# Tuning a helical minibinder against a Moraxella DUF1877 protein

The target, a DUF1877 family protein from Moraxella: MINFDFYISHEKVGGLNFQICYSISGEIVYENSLVINEDLFSLIEDDFSLCYDCNTKKHEYYHWGINFHDGKDAIDIEKRLYYRLDKLKKNLVKDLDYHWLDNDCVNYLEINKKNFENFIIYVINFINNNQIKGRDGLYVIGI

The starting design, a 73-residue minibinder: MTLDELLDEVREAIEKKDNKRMSRVFEELVELVRNGQDLDEVIAGLEELFKEYPDYEDMKKSMQRRLRALRRQ

Here is the predicted structure of the unmutated complex.
């Protein structure tokens, strides 16, 4: 059975999960991090593809690695997630792009539209808390 | 690059623990499939390669799942 779970963790989880962690002074902080199963994350992954790698001075997204999003990029991700949420609520799904949509994901979206909307709201709120004192961005830890 | 060459790149990325390189190689595999490479050959090649790296089972599953999604495109 495919898993579309997400939850808060206080330690590194691994496995078939993406884990969104706050950054404090450039360091990954696992306390109060958001763990998202890969199948669920794949439905919003395009909204996160704005990673800037300061070593290469390029925007690259790493499916199997650690992506850093500074405060400016986090705001853009939040805006992309709001756009996705708005289109879902208005049933304008043809305007939404899903790069990795398999049959299980299609079935999930058809049956669980409201739960998926609530998940997006949860992620938006999590990202918005990036503005709490001492946080300088987000790490997305992939598989 | 050919499938065999990209599979060698996957192996080297695993050996060097270079996940940024892995992500780049994966995008090359996707593009190869979009340009006509038989998808089942890519999936089978990854299956055979990852037999040498059992600790990377989750990465294999993730790569193959994403490649299978290309059938819908």
């Amino acid at each position: 059975m495919i898993n579309f779970d997400f939850y808060i963790s206080h330690e590194k989880v691994g496995g078939l999960n993406f884990q969104i962690c706050y950054s404090i002074s450039g360091e990954i902080v696992y306390e109060n991090s958001l763990v998202i199963n890969e199948d669920l994350f794949s439905l919003i992954e395009d909204d996160f593809s704005l990673c800037y790698d300061c070593n290469t001075k390029k925007h690259e997204y790493y499916h199997w690695g650690i992506n850093f999003h500074d405060g400016k990029d986090a705001i853009d991700i939040e805006k992309r997630l709001y756009y996705r949420l708005d289109k879902l609520k208005k049933n304008l799904v043809k305007d939404l792009d899903y790069h990795w949509l398999d049959n299980d994901c299609v079935n999930y979206l058809e049956i669980n539209k409201k739960n998926f909307e609530n998940f997006i709201i949860y992620v938006i709120n999590f990202i918005n808390n990036n503005q709490i004192k001492g946080r300088d961005g987000l790490y997305v830890i992939g598989i | 690059m050919t499938l065999d060459e990209l599979l060698d790149e996957v192996r080297e990325a695993i050996e060097k623990k270079d996940n940024k390189r892995m992500s780049r190689v994966f995008e090359e595999l996707v593009e190869l499939v979009r340009n006509g490479q038989d998808l089942d050959e890519v999936i089978a090649g990854l299956e055979e390669l990852f037999k040498e790296y059992p600790d990377y089972e989750d990465m294999k599953k993730s790569m193959q799942r994403r490649l299978r999604a290309l059938r819908r495109q």

The site consists mostly of target loops, which present the aromatic Tyr62, Trp64 and Trp100 alongside His63 and Asp102. A nearby target helix adds the acidic Glu38, Asp39 and Glu45. The binder meets this surface with helices 2 and 4.

All structures and binding effects here are computed, not measured, and may be mistaken. Each variant mutates the running best binder, initially the starting design.

## 1. M63L/R65Q

In helix 4, Met63 rests against target Trp64, while Arg65 forms salt bridges with target Asp39 and Asp102 and a hydrogen bond to Ser42. Predicted affinity is far lower, and no reliable pose emerges. Glutamine gives up the charge that paired with the aspartates, and branched leucine may fit the tryptophan poorly; either could be responsible.

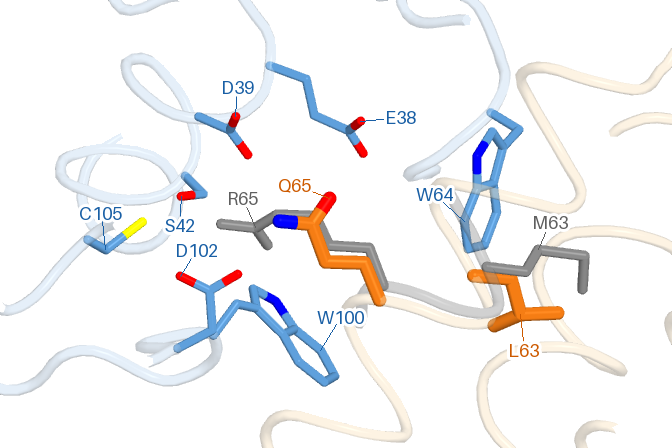
M63L and R65Q on the earlier pose near target Asp39, Trp64 and Asp102, with old side chains gray, new ones orange and target residues blue. Only one of the repeated predictions is pictured each time, with dashes for its possible hydrogen bonds; some don't hold up in repeat predictions, and the text doesn't count them.

## 2. M59I/R65K

Met59, also in helix 4, touches target Trp64, and Arg65 pairs with the target aspartates. The modelled interface improves, making this the running best. Ile59 still meets Trp64, and Lys65 keeps the salt bridges to Asp39 and Asp102. Lysine apparently supplies the charge this acidic patch suits, though such similar contacts do not explain the gain.

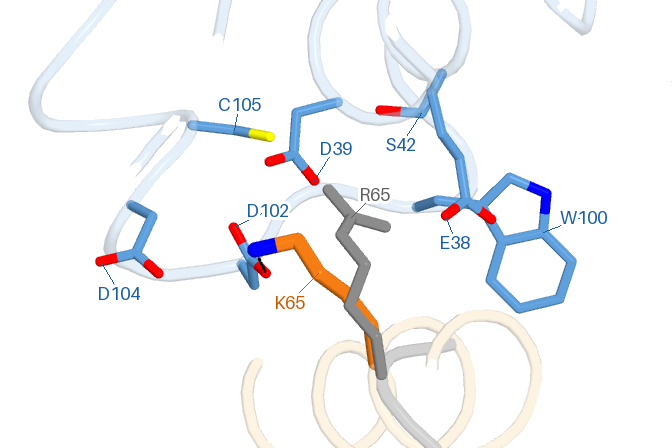
R65K near target Asp39, Ser42 and Asp102.

## 3. S23W/R66Y/Q73N

Ser23 in helix 2 lies against target Tyr62 and hydrogen-bonds to the backbone of His63 and Trp64. Binder Arg66 pairs with target Glu38 and Glu45 and touches Trp100, while the terminal Gln73 bonds to the target backbone at His99. The variant underperforms badly in silico and cannot be placed with confidence. Crowding at position 23 and lost charge at 66 are both plausible causes.

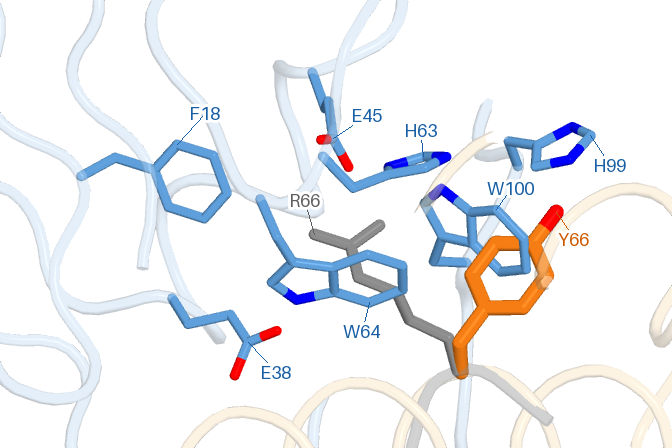
R66Y on the earlier pose, near target Glu38, Glu45 and Trp100.

## 4. S23A/R72S

Ser23 bonds to the target backbone, and Arg72, late in helix 4, contacts target Asp102, Asn103 and Val106. The pair is predicted to diminish binding sharply, leaving the pose uncertain. Alanine lacks a hydroxyl and serine lacks arginine's reach, so both helices may lose their hold.

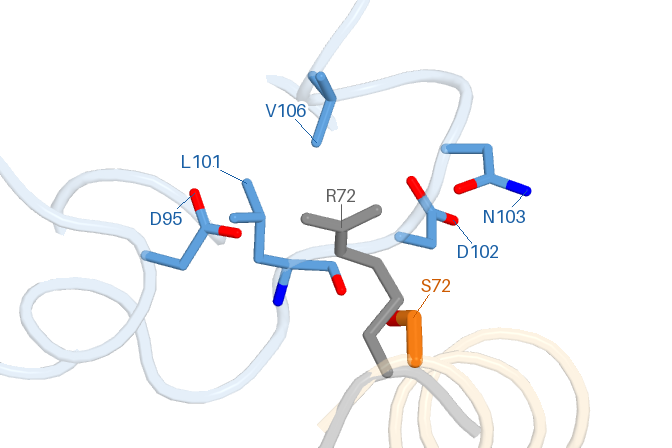
R72S on the earlier pose, near target Asp102, Asn103 and Val106.

## 5. K20E/M22V/E27K

Along helix 2, Lys20 pairs with target Asp53 and touches Tyr62, Met22 grazes target Trp64, and Glu27 hydrogen-bonds to target His63. Predicted affinity is higher, and all three mutations are carried forward.

Glu20 lies against target Tyr62 and Gly65 and bonds to the Ile66 backbone. Lys27 bonds to the target backbone at Tyr61, while Val22 makes no lasting contact. Binder Arg24 trades its salt bridge with target Glu60 for a hydrogen bond to Tyr62, and binder Ser62 gains contacts with target His63 and Ile143. A closer fit to the loop may outweigh the lost salt bridges, but no single mutation can take the credit.

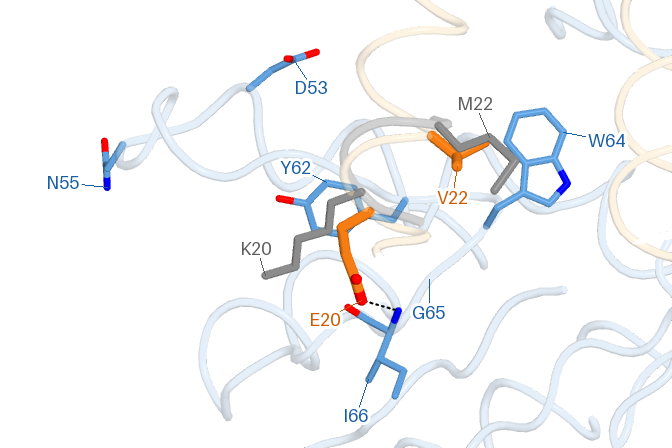
K20E and M22V near target Tyr62, Trp64, Gly65 and Ile66.

## 6. S23Y/N35Q

Ser23 now touches target Tyr62 and bonds to the Trp64 backbone; Asn35, further along helix 2, has no stable partner on the target. The modelled interface deteriorates greatly. Tyr23 reaches target His63, Trp64 and Trp100, but the binder shifts and its Glu20 loses target Gly65 and Ile66. The large ring probably displaces the helix, so new aromatic contacts come at the cost of existing ones.

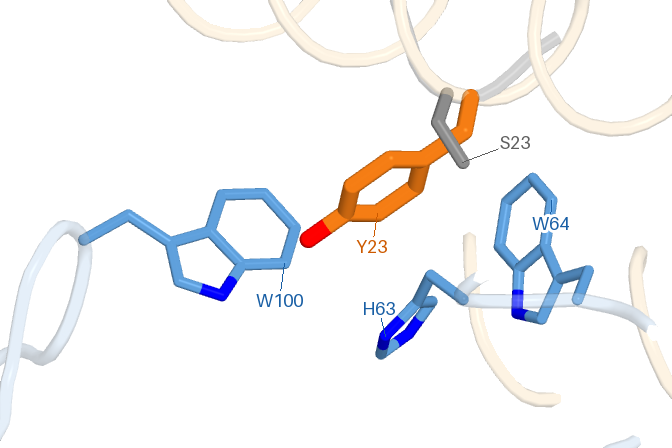
S23Y near target His63, Trp64 and Trp100, with the old binder laid onto the new pose.

## 7. N19Q/F26E/K27E

In helix 2, Asn19 brushes target Trp64, Gly65 and Ile143, Phe26 contacts target Trp64 and Trp100, and Lys27 bonds to the target backbone at Tyr61. Predicted affinity is much lower, with no dependable binding mode. Placing a carboxylate against the tryptophans is a likely cost, since burying a charge strips away its water, although the other mutations may contribute.

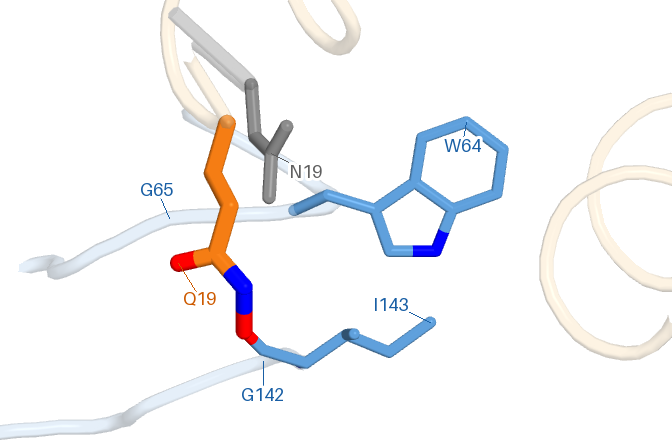
N19Q near target Trp64, Gly65 and Ile143.

## 8. E20R/L70F/R72K

Glu20 contacts target Tyr62, Gly65 and Ile66. In helix 4, Leu70 touches target Trp100 and Arg72 bonds to the target backbone at Leu101. In silico, this variant underperforms by a wide margin. Arg20 keeps Tyr62 and Ile66 but loses Gly65, Phe70 still meets Trp100, and Lys72 only skims target Asn103. Binder Arg24 also loses its bond to Tyr62. These modest changes do not fully explain so large a drop.

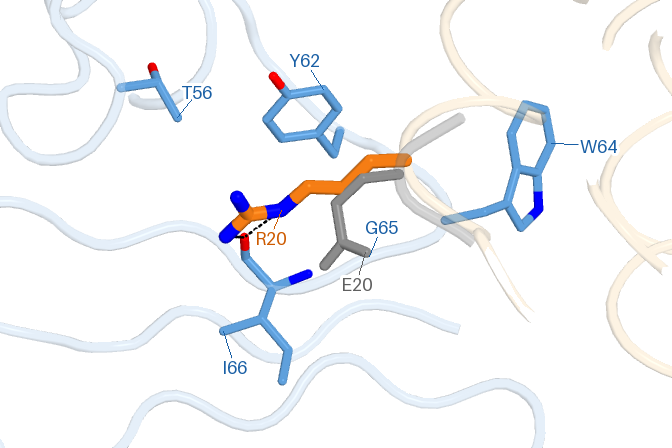
E20R near target Tyr62, Gly65 and Ile66.

## 9. K61I/A69Q/R72F

In helix 4, Lys61 makes no persistent target contact, Ala69 touches target Trp100, and Arg72 bonds to the target backbone at Leu101. The combination is predicted to boost binding and becomes the running best.

Ile61 meets target Leu16, Gln69 adds a hydrogen bond to the Trp100 backbone, and Phe72 lies against target Asp102 and Asn103. Binder Lys27 loses its backbone bond to the target. Broader packing along helix 4 probably accounts for the gain, though the individual contributions are unresolved.

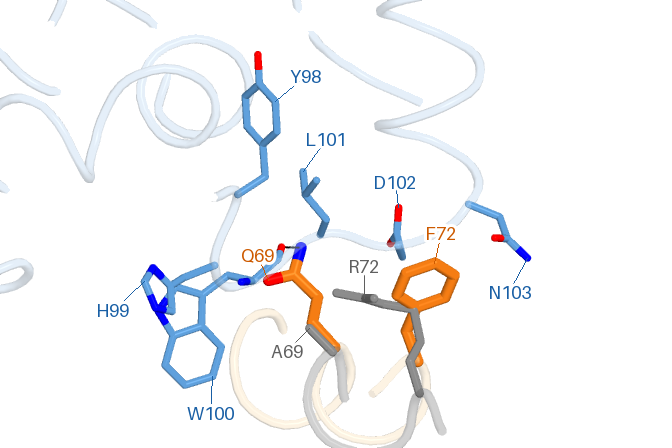
A69Q and R72F near target Trp100, Leu101, Asp102 and Asn103.

## 10. E20R/F26Y/S62G

Glu20 holds the target loop around Gly65, and Phe26 contacts target Trp64 and Trp100. Ser62 in helix 4 hydrogen-bonds to target Glu38, His63 and Trp64 and touches Ile143. Computed affinity is far lower, and the binder finds no convincing position. Glycine removes a well-connected hydroxyl and tends to weaken helices; the charge reversal and tyrosine's added polarity may also hurt.

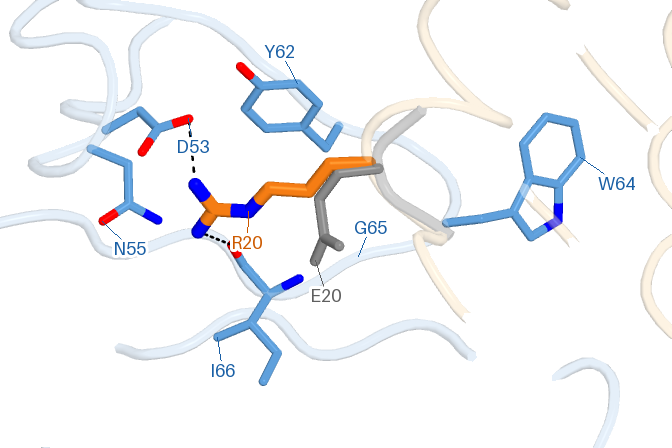
E20R near target Asp53, Tyr62, Gly65 and Ile66.

## 11. S62V/K65R/R66S

Ser62 bonds to target Glu38, His63 and Trp64, and Lys65 pairs with target Asp39. Arg66 pairs with target Glu45 and contacts His63 and Trp100. The modelled interface deteriorates severely, with no trustworthy pose. The starting design accommodates Arg65, so suspicion falls mainly on the lost hydroxyl at 62 and the lost charge and length at 66.

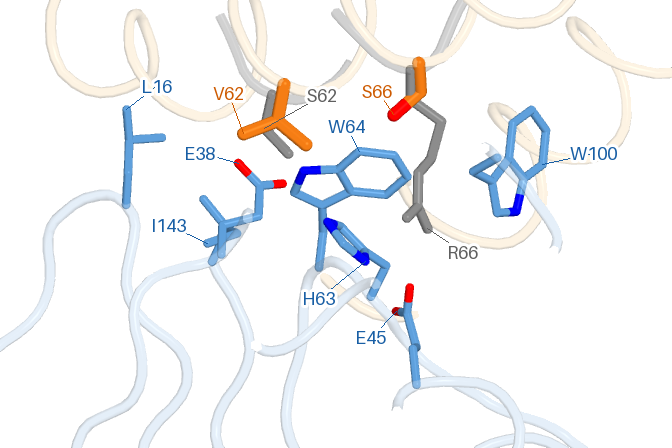
S62V and R66S on the earlier pose, near target Glu38, Glu45, His63 and Trp64.

## 12. F26L/I59S

Phe26 rests on target Trp64 and Trp100, and Ile59 on target Trp64 and Ile143. These mutations are predicted to diminish binding greatly, and the binder's placement becomes unclear. Both shrink the nonpolar surface offered to Trp64, which probably leaves its ring poorly covered.

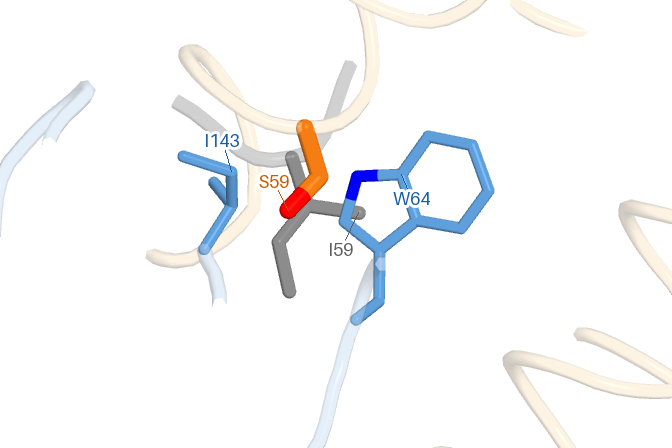
I59S on the earlier pose, near target Trp64 and Ile143.

## 13. R66Y/Q73F

Arg66 engages target Glu45, His63 and Trp100, whereas Gln73 only grazes Trp100. Predicted affinity is much lower. Phe73 settles against target His99 and Trp100, but Tyr66 finds no steady partner, and binder Leu70 loses Trp100. Extra packing at the terminus seems unable to replace the arginine's interactions.

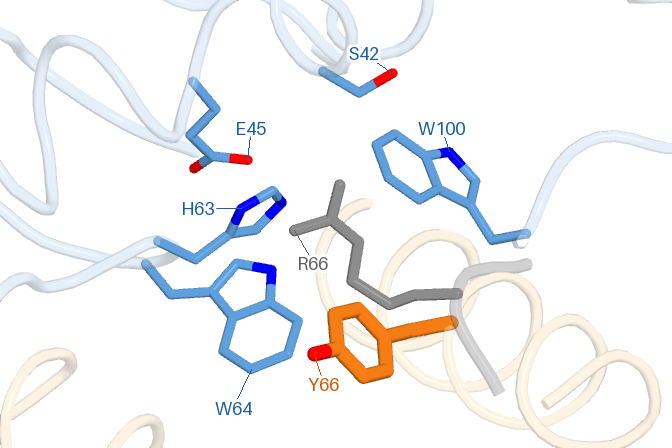
R66Y near target Glu45, His63 and Trp100.

## 14. I61K/R66M

Ile61 touches target Leu16, and Arg66 makes its salt bridge to target Glu45. The variant underperforms heavily in silico. Lys61 loses Leu16, while Met66 lies against target His63 and Trp64 without arginine's polar bonds. This suggests that length alone is insufficient at 66, although the reversion at 61 may share the blame.

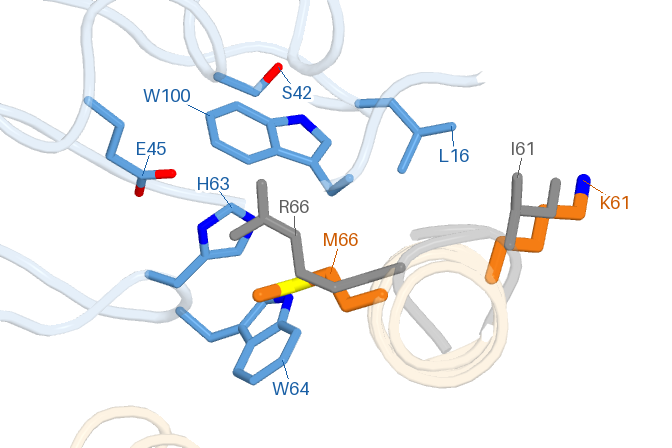
I61K and R66M near target Leu16, Glu45, His63 and Trp64.

## 15. S23G/F26W/R66I

Ser23 bonds to the target backbone at Trp64, Phe26 contacts target Trp64 and Trp100, and Arg66 pairs with target Glu45. Modelled affinity is far lower, and no clear pose results. Glycine may loosen helix 2, tryptophan may overfill the space at 26, and isoleucine cannot form a salt bridge. These effects cannot be separated here.

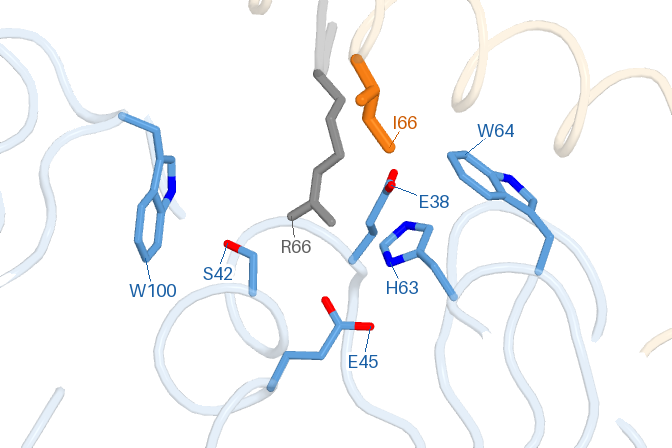
R66I near target Glu45, His63 and Trp100.

## 16. I59Y/S62F/Q69M

Ile59 and Ser62 both sit against target Trp64 and Ile143, and Gln69 bonds to the target backbone at Trp100. The modelled interface deteriorates drastically, leaving the binding geometry in doubt. Aromatic rings a helical turn apart probably crowd Trp64, and neither Phe62 nor Met69 can reproduce the former side-chain hydrogen bonding.

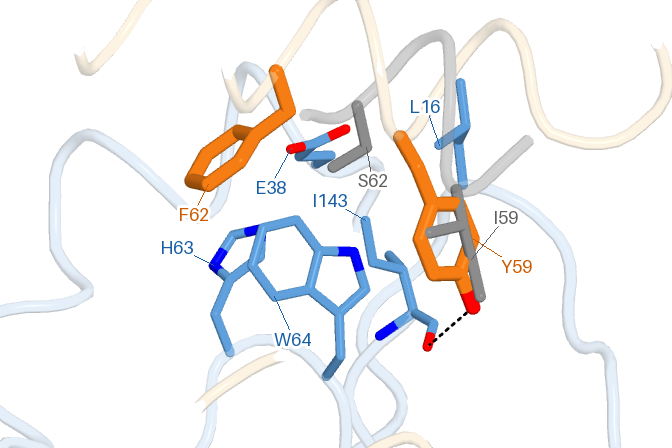
I59Y and S62F near target Glu38, His63, Trp64 and Ile143.

## 17. S23Y/Q69A/F72R

Ser23 contacts target Tyr62 and Trp64, Gln69 holds target Trp100, and Phe72 covers target Asp102 and Asn103. Together the mutations are predicted to diminish binding steeply. Tyr23 meets target His63, Trp64 and Trp100 and bonds to His99. Ala69 barely reaches Asp102, and Arg72 pairs with target Asp104. As in variant 6, the pose shifts and binder Glu20 loses target Gly65 and Ile66, which points to the shared tyrosine as the likely cause of the displacement.

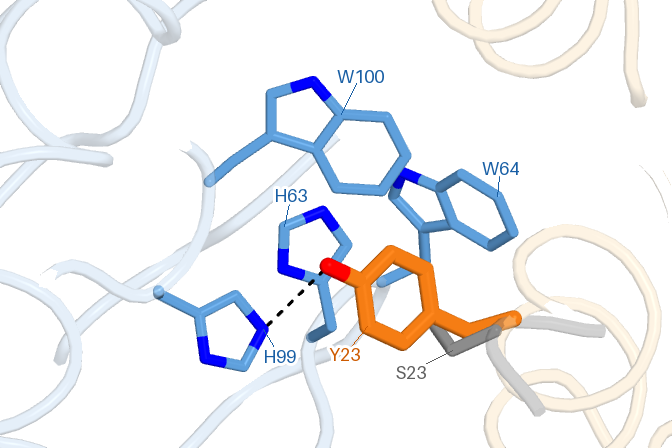
S23Y near target His63, Trp64, His99 and Trp100, with the old binder laid onto the new pose.

## The final design and what the target wants

Variant 9 is the overall best and far outperforms the starting design in silico. It carries K20E/M22V/E27K/M59I/K61I/R65K/A69Q/R72F, accumulated through variants 2, 5 and 9, and its interface is predicted with confidence.

The final sequence: MTLDELLDEVREAIEKKDNERVSRVFKELVELVRNGQDLDEVIAGLEELFKEYPDYEDIKISMQKRLRQLRFQ

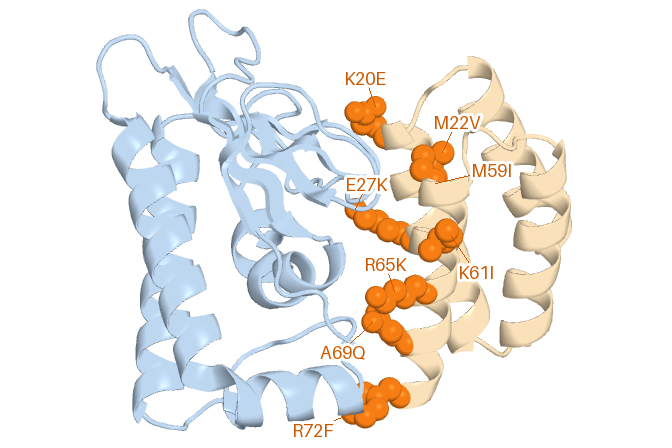
The final complex, with the target pale blue, the binder pale orange and side chains that differ from the start as orange spheres.

The predictions favor nonpolar cover for target Trp64 and Trp100, supplied by binder Phe26, Ile59, Met63 and Leu70. Beside that cover, they favor small hydrogen-bonding residues, binder Ser23 and Ser62, against the target loop. Positive side chains suit the acidic target helix, with binder Lys65 facing Asp39 and binder Arg66 facing Glu45. At the edges, binder Glu20 and Gln69 bond to the target backbone, while Ile61 and Phe72 extend the binder's packing.

Because every variant combines mutations, preferences at single positions remain inferences. With that caution, the predictions argue against enlarging the serines at 23 and 62 or removing their hydroxyls, replacing Phe26 or Arg66, making position 59 polar, neutralizing position 65, or putting arginine at 20. They favor added contacts that leave the binder seated on the tryptophans with the surrounding polar bonds largely intact.